# Reshaping a minibinder against a helix-turn-helix regulator

The starting design is an 87-residue minibinder that lays its second and third helices against a helix-turn-helix transcriptional regulator from Micrococcaceae. All structures and shifts in binding come from a model's assessment of the predicted interface, not from measurement.

Target: MLQPTDMDWTDPECPVARAADLLGDKWILLIIRDSLDGKRRFSEFEKSLGVAKNILSDRLRLLVDRGVLTRMPNDRGTRSEYQLTRAGLDLFTLVLSLRQWGERNAFGTDERHSILVEPATGDPVPQLRPLDQDGNELGPQETLLIRVSHHPEP

Starting binder: PPASPAAAERIYRAIARAIRREFGGSSDPELIDYVLSQVRLEIDHYASRLPADRLLRFIADFALVFPVPDPDDDEELDAFVEAVRRE

The predicted pose of the binder on its target:
Amino acid sequence: MLQPTDMDWTDPECPVARAADLLGDKWILLIIRDSLDGKRRFSEFEKSLGVAKNILSDRLRLLVDRGVLTRMPNDRGTRSEYQLTRAGLDLFTLVLSLRQWGERNAFGTDERHSILVEPATGDPVPQLRPLDQDGNELGPQETLLIRVSHHPEP
Amino acid sequence: PPASPAAAERIYRAIARAIRREFGGSSDPELIDYVLSQVRLEIDHYASRLPADRLLRFIADFALVFPVPDPDDDEELDAFVEAVRRE
Repeated sequence: MLQPTDMDWTDPECPVARAADLLGDKWILLIIRDSLDGKRRFSEFEKSLGVAKNILSDRLRLLVDRGVLTRMPNDRGTRSEYQLTRAGLDLFTLVLSLRQWGERNAFGTDERHSILVEPATGDPVPQLRPLDQDGNELGPQETLLIRVSHHPEP
Repeated sequence: PPASPAAAERIYRAIARAIRREFGGSSDPELIDYVLSQVRLEIDHYASRLPADRLLRFIADFALVFPVPDPDDDEELDAFVEAVRRE
């Protein structure tokens, strides 16, 4: 579990705001993408992102401090690697949602882009859709935000 | 057992001397100062989690990404670790 006890939360009762405080940086999101793609060494992230070493080092440290990555020995014990924690692996669906939004909204009709497929079929991973118990898609009009109330006891 | 604070300080000083000796003539002095500041932060973070011999190599692997063109070369790391141990 993440241990962000020293964070100054933008909106402490909102999970979206907490996630944004932890993850809302271009380089952090792209490092998570690359880690899900199997990159583990500093040099692999550097080659993929083309970012200055000091920026990359700072972002990797933030991800370790925030419990998304851990720096640990490889299987042979000869070198160290950045690996996703359980909390980091949970971010697969966030990255997938970002991919699918980008596919729909950030490419022109004839622009080529990478695809994510199910290996067994070769088919693109299906669109993420929240569903109700009858199988109908839930959009913003079918949901309600309930806020935490602060009541001192009488 | 985790590295003692005294062992961690000796490791920092040994790494700092090795970095200056091995890379000080070929690297920008500002890069060297940056690397050493980052090494200090890494030692502060990991010293309570690793025994001293494991800490030395773990921090050396981190530090090497900055001054060398191929930090994944195992001979580069082994040579650097040996240079640190001589300090």

Binder helix 2 faces target Arg61 and Arg71. Helix 3 runs from the target strands carrying Arg71 and Ser80 toward target Phe42 and Lys53, while the following loop and helix 4 gather around target Arg79. Below, residues belong to the binder unless marked as the target's.

## The helices facing the target

Trial 1 puts alanine in place of Leu41 and threonine in place of Asp61. Computed binding goes down sharply. Leu41, in helix 2, rests against target Arg61. Asp61, in helix 3, forms salt bridges with target Arg41 and Arg79 and hydrogen bonds with target Ser80. The variant cannot be placed reliably, so lost packing and lost charge are only likely explanations.

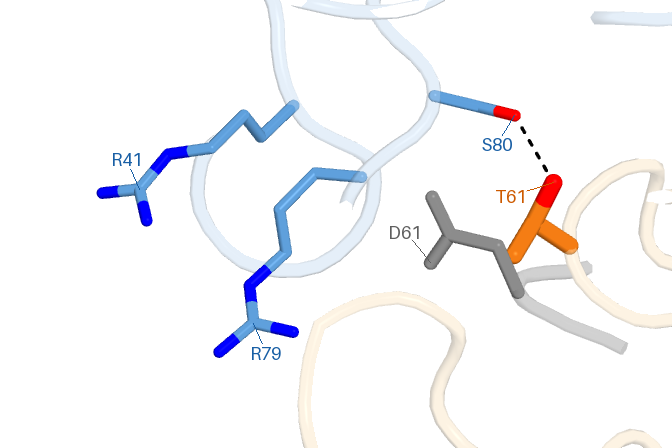
Threonine in place of Asp61 beside target Arg41, Arg79 and Ser80, with the old side chain gray, the new one orange and target residues blue. These views use one predicted model apiece and draw its polar contacts as dashes; only those that persist from model to model count as bonds in the text.

Trial 2, with leucine in place of Phe58 and methionine in place of Leu77, scores far below the start. Phe58, in helix 3, lies against target Arg71, Met72 and Ser80, and Leu77, in helix 4, against target Arg79. No dependable arrangement emerges, but leucine may be a poor substitute for a broad, flat ring.

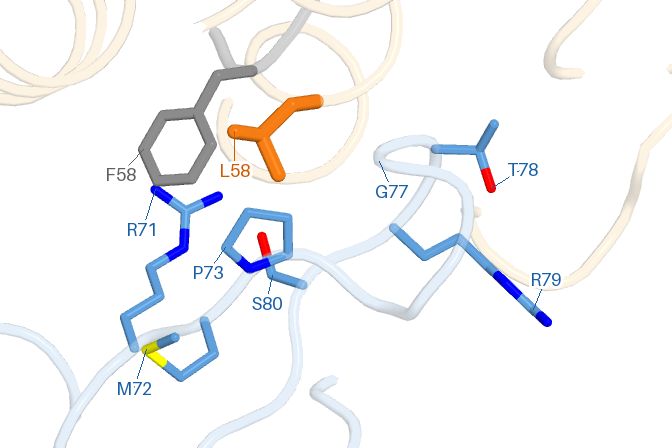
Leucine in place of Phe58, near target Arg71, Met72, Pro73 and Ser80.

In trial 3, glutamine goes in place of Phe66 and glycine in place of Pro71. The predicted effect is strongly negative. Phe66, in helix 3, covers target Lys53 and Ser57, while the loop backbone at Pro71 hydrogen bonds to target Arg79. The new contacts are uncertain, though glutamine offers less nonpolar surface and glycine could loosen the loop.

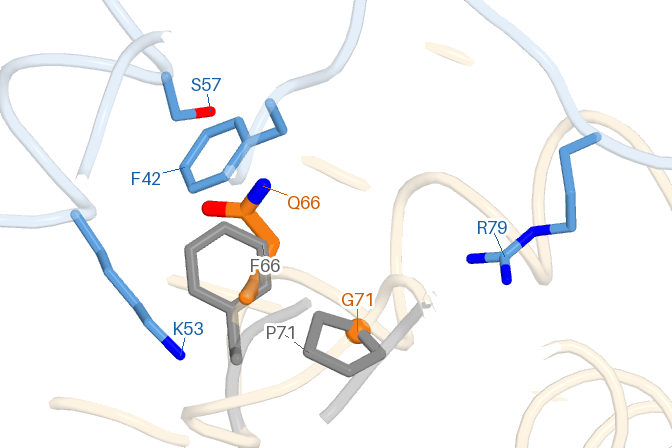
Glutamine in place of Phe66 and glycine in place of Pro71, with target Phe42, Lys53, Ser57 and Arg79.

Trial 4 combines glycine in place of Glu42 with histidine in place of Phe66, and is expected to reduce affinity greatly. Glu42 forms salt bridges with target Arg61 and Arg71. Glycine removes that charge and may weaken helix 2, while histidine makes the ring at position 66 more polar. How the variant would dock is unclear.

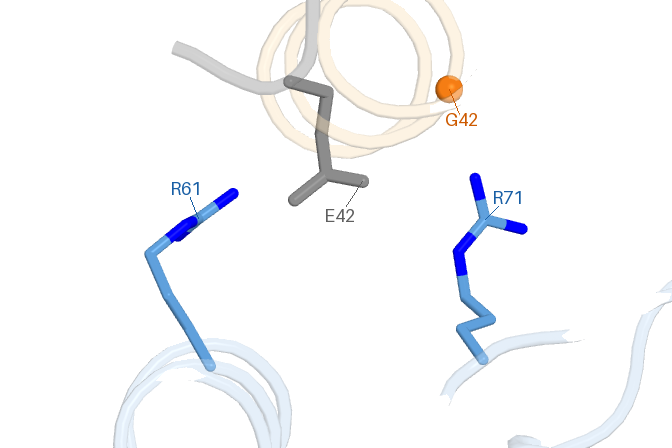
Glycine in place of Glu42, overlaid on the earlier design's pose, with target Arg61 and Arg71.

## The rim near target Arg79

Trial 5 introduces serine in place of Ala52, proline in place of Asp73 and glutamine in place of Glu76. Computed binding goes up sharply, making this the best design so far, and all three changes carry forward. Positions 52 and 76, in helices 3 and 4, have no lasting target contact before or after, and loop position 73 only grazes target Arg79 either way. The contacts do not explain the gain. Proline might stiffen the loop, but no change is tested alone.

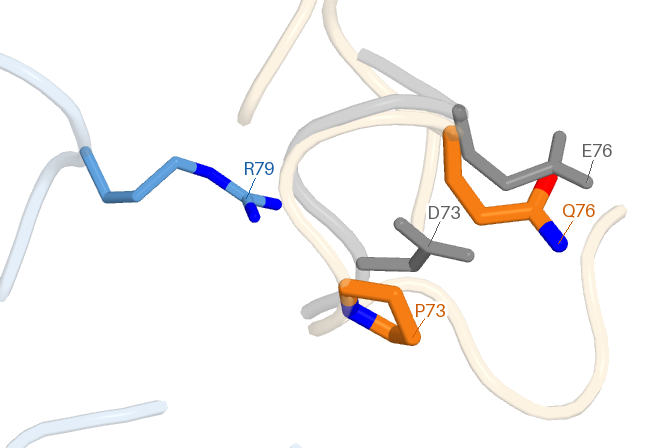
Proline in place of Asp73 and glutamine in place of Glu76, with target Arg79.

## Around target Arg71 and Ser80

Trial 6 has serine in place of Tyr46 and tyrosine in place of Asp61. It scores far below the best design so far. Tyr46, in helix 2, only brushes target Val64 and Arg71, whereas Asp61 still engages target Arg41, Arg79 and Ser80. The variant's placement is unreliable, but a bulky neutral ring seems ill suited to a small acid's niche.

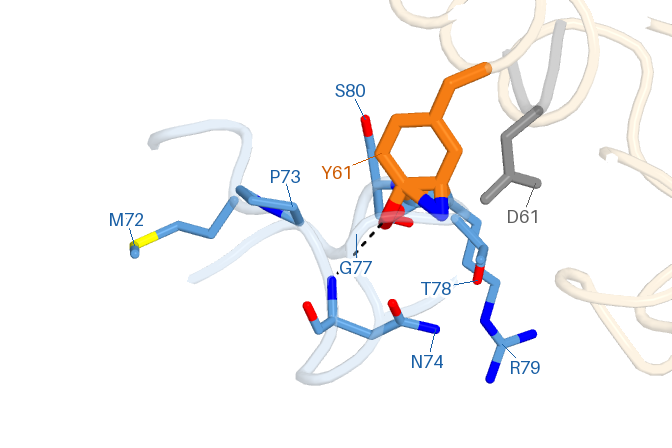
Tyrosine in place of Asp61, near target Met72, Pro73, Arg79 and Ser80.

With tyrosine in place of Glu42 and arginine in place of Phe66, trial 7 has a strongly negative predicted effect. It gives up the acid paired with target Arg61 and Arg71 and the ring resting on target Ser57. New contacts cannot be assigned, although a more positive binder plausibly suits this basic surface less well.

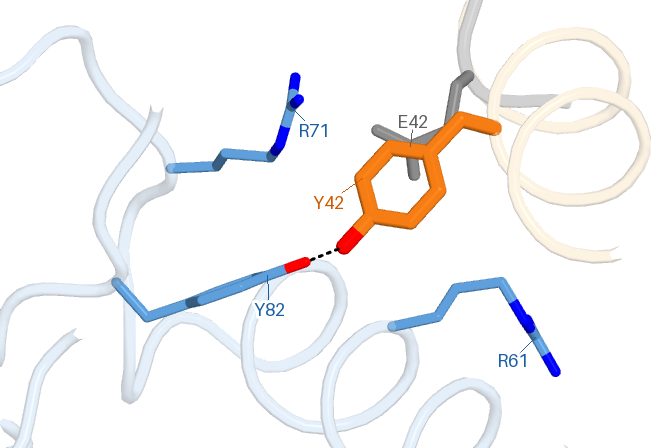
Tyrosine in place of Glu42, with target Arg61, Arg71 and Tyr82.

Trial 8 uses valine in place of Ile43 and arginine in place of Phe58. Computed binding drops steeply. Ile43, in helix 2, has no persistent target contact, but Phe58 now lies against target Pro73 as well as Arg71, Met72 and Ser80. Arginine here could repel target Arg71, though there is no trustworthy structure to check.

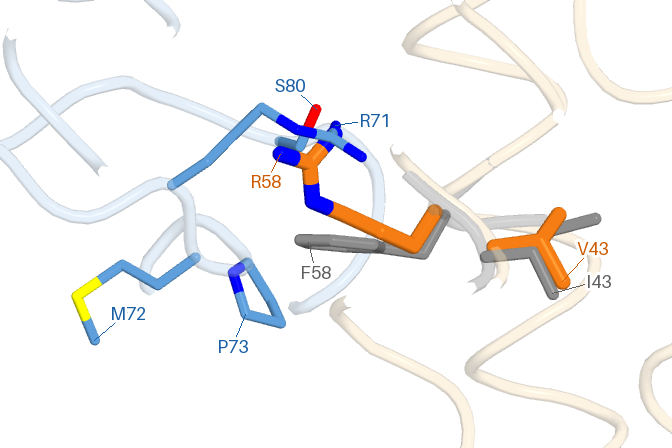
Arginine in place of Phe58 and valine in place of Ile43, overlaid on the earlier pose, with target Arg71, Met72, Pro73 and Ser80.

Serine in place of Arg57 and tyrosine in place of Phe58 make up trial 9, which is expected to reduce affinity greatly. Arg57, in helix 3, hydrogen bonds to the backbone of target Thr78. Serine may be too short to reach it, and tyrosine's hydroxyl may crowd the ring's site. With the docking unresolved, either could matter.

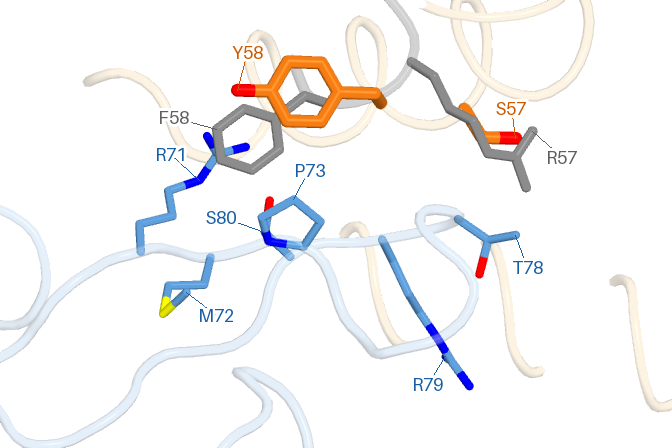
Tyrosine in place of Phe58 and serine in place of Arg57, near target Arg71, Pro73, Thr78 and Ser80.

Trial 10 pairs tyrosine in place of Glu42 with glutamine in place of Phe62, and scores far below the best design so far. Both original residues meet target Arg71, Glu42 through charge and Phe62 through packing from helix 3. The variant finds no convincing fit, perhaps because both kinds of support go at once.

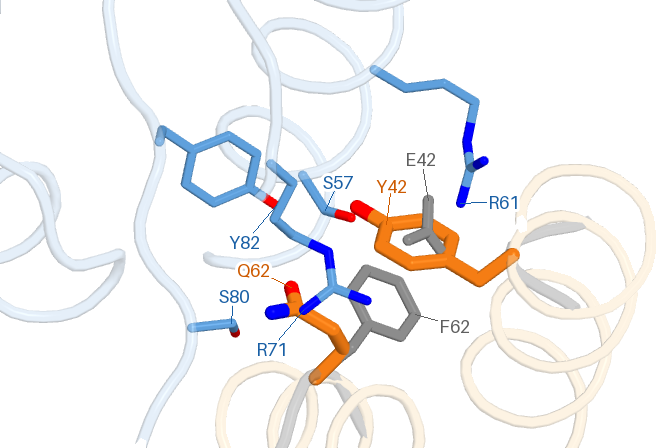
Tyrosine in place of Glu42 and glutamine in place of Phe62, overlaid on the earlier pose, near target Ser57, Arg61 and Arg71.

Trial 11 brings aspartate in place of Ser4, glutamate in place of Asp61 and isoleucine in place of Val65. The predicted effect is strongly negative. Loop position 4 stays off the interface, and Ile65 keeps valine's contacts with target Phe42 and Lys53. Glu61 still bonds to target Ser80 but pairs its charge with target Arg71 instead of Arg41 and Arg79. The binder shifts: Asp72 gains a salt bridge to target Arg79, Tyr34 loses its hydrogen bonds to target Asn54 and Asp58, and Leu41 leaves target Arg61. The longer acid may be pulling the interface out of register.

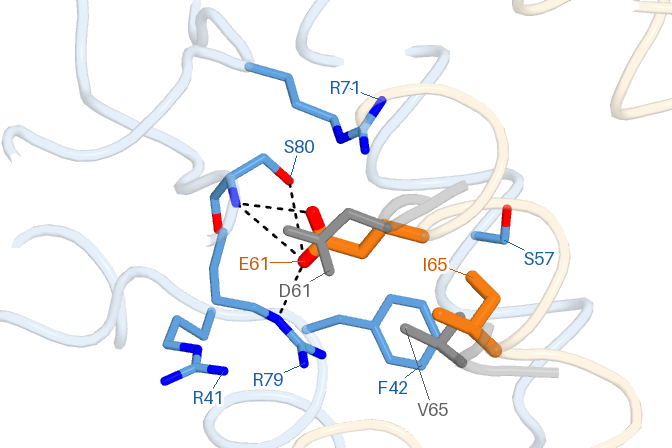
Glutamate in place of Asp61 and isoleucine in place of Val65, near target Arg41, Phe42, Arg71, Arg79 and Ser80.

## Helix 2 and the end of helix 3

Trial 12 puts lysine in place of Leu41 and tyrosine in place of Leu64. Computed binding goes down. Lys41 loses leucine's packing against target Arg61, possibly through charge repulsion, and Tyr64 loses a faint contact with target Arg79. Asp61 also lets go of target Arg41. New packing by Tyr46 on target Arg71 and Arg57 on target Thr78 apparently does not compensate.

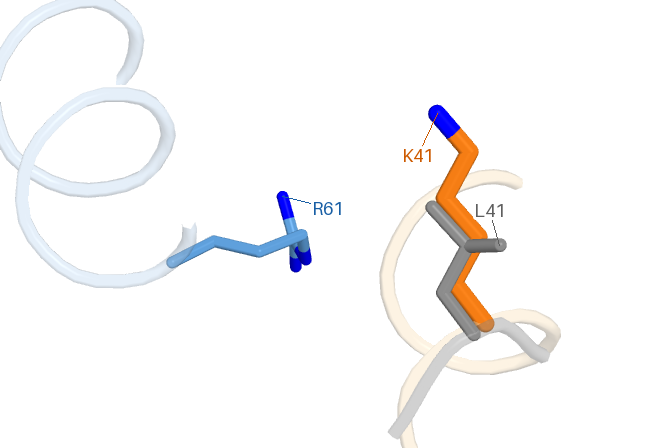
Lysine in place of Leu41, with target Arg61.

Trial 13, with arginine in place of His45 and phenylalanine in place of Leu50, is expected to enhance affinity. Both changes join the best design so far. His45, in helix 2, only skims target Val64 and Asp65, whereas Arg45 leans on the valine and forms a salt bridge with the aspartate. In the nearby loop, Phe50 reaches target Pro73, where leucine had no stable contact. Together these gains seem to outweigh Arg45's closeness to the positive target Arg61 and the loss of Glu42's packing on that residue.

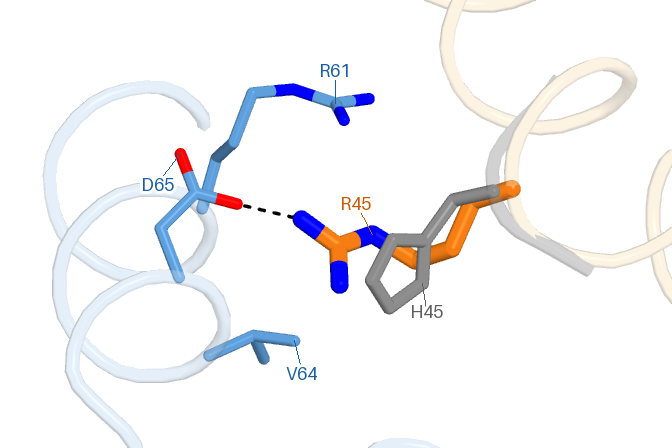
Arginine in place of His45, with target Arg61, Val64 and Asp65.

Trial 14 tests serine in place of Gln38, phenylalanine in place of Leu64 and aspartate in place of Val65. It scores far below the best design so far. Ser38, in helix 2, still hydrogen bonds to target Arg61 but lacks Gln38's backbone bond, and Phe64 makes no lasting contact. Asp65 keeps valine's contacts, which sets a charge against the nonpolar target Phe42, probably at a cost. Despite some added packing by Arg45 and Asp74, the loop loses Pro71's bond to target Arg79 and Asp72's salt bridge to target Arg41.

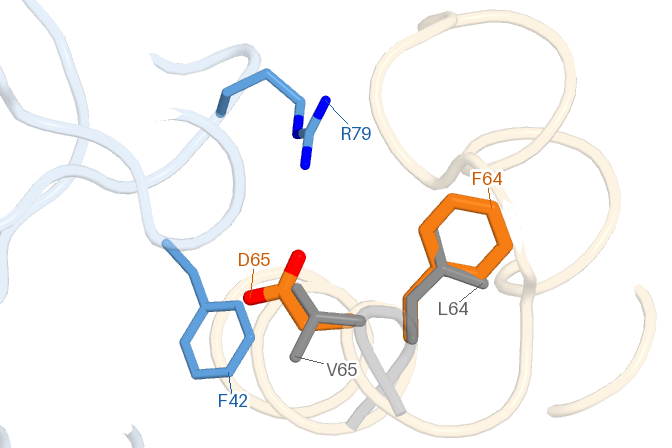
Aspartate in place of Val65 and phenylalanine in place of Leu64, with target Phe42 and Arg79.

In trial 15, methionine goes in place of Pro67 and threonine in place of Val68. The predicted effect is positive, and both changes are kept. Position 67, ending helix 3, has no regular target contact before or after, and loop position 68 still just brushes target Lys53. Glu42 regains its packing on target Arg61. Removing proline may let the helix settle, but the local contacts offer no explanation.

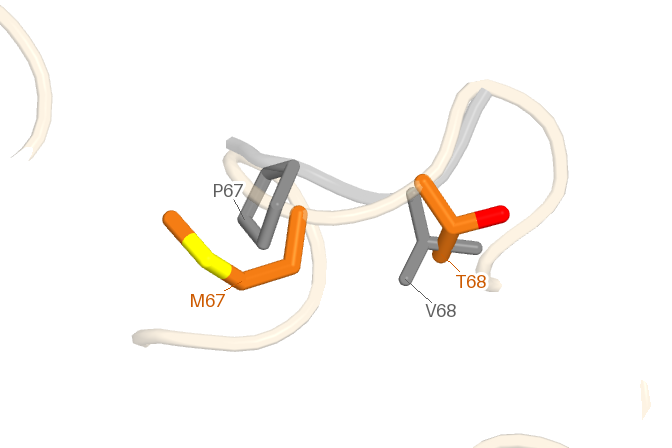
Threonine in place of Val68 and methionine in place of Pro67, with no target residue near enough to draw.

## The interface as a whole

The best design overall combines the changes from trials 5, 13 and 15, and its computed binding is far above that of the start.

Final binder: PPASPAAAERIYRAIARAIRREFGGSSDPELIDYVLSQVRLEIDRYASRFPSDRLLRFIADFALVFMTPDPDPDEQLDAFVEAVRRE

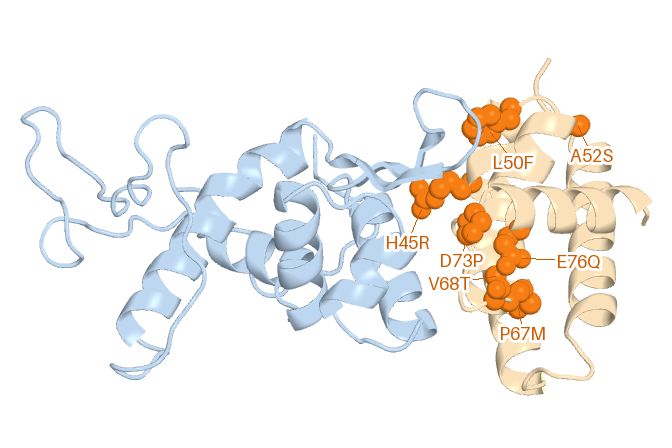
The final complex, with the target pale blue, the binder pale orange and side chains that differ from the start as orange spheres.

The predictions favor a binder that meets this target's arginines with well-placed acids: Glu42 for target Arg61 and Arg71, the short Asp61 and Asp74 for target Arg79, and Asp72 for target Arg41. They favor nonpolar packing alongside, with leucine at 41, phenylalanine at 58, 62 and 66, and valine at 65, supported by hydrogen bonds from Tyr34, Gln38 and Arg57. At the edges, they favor Arg45 reaching target Asp65 together with Phe50 on target Pro73.

Because every trial combines changes, these preferences are inferences. The predictions argue against removing or lengthening the central acids, replacing the phenylalanines of helix 3, or putting charge at nonpolar positions 41, 58, 65 and 66. They favor keeping that core and varying the lightly engaged positions around it.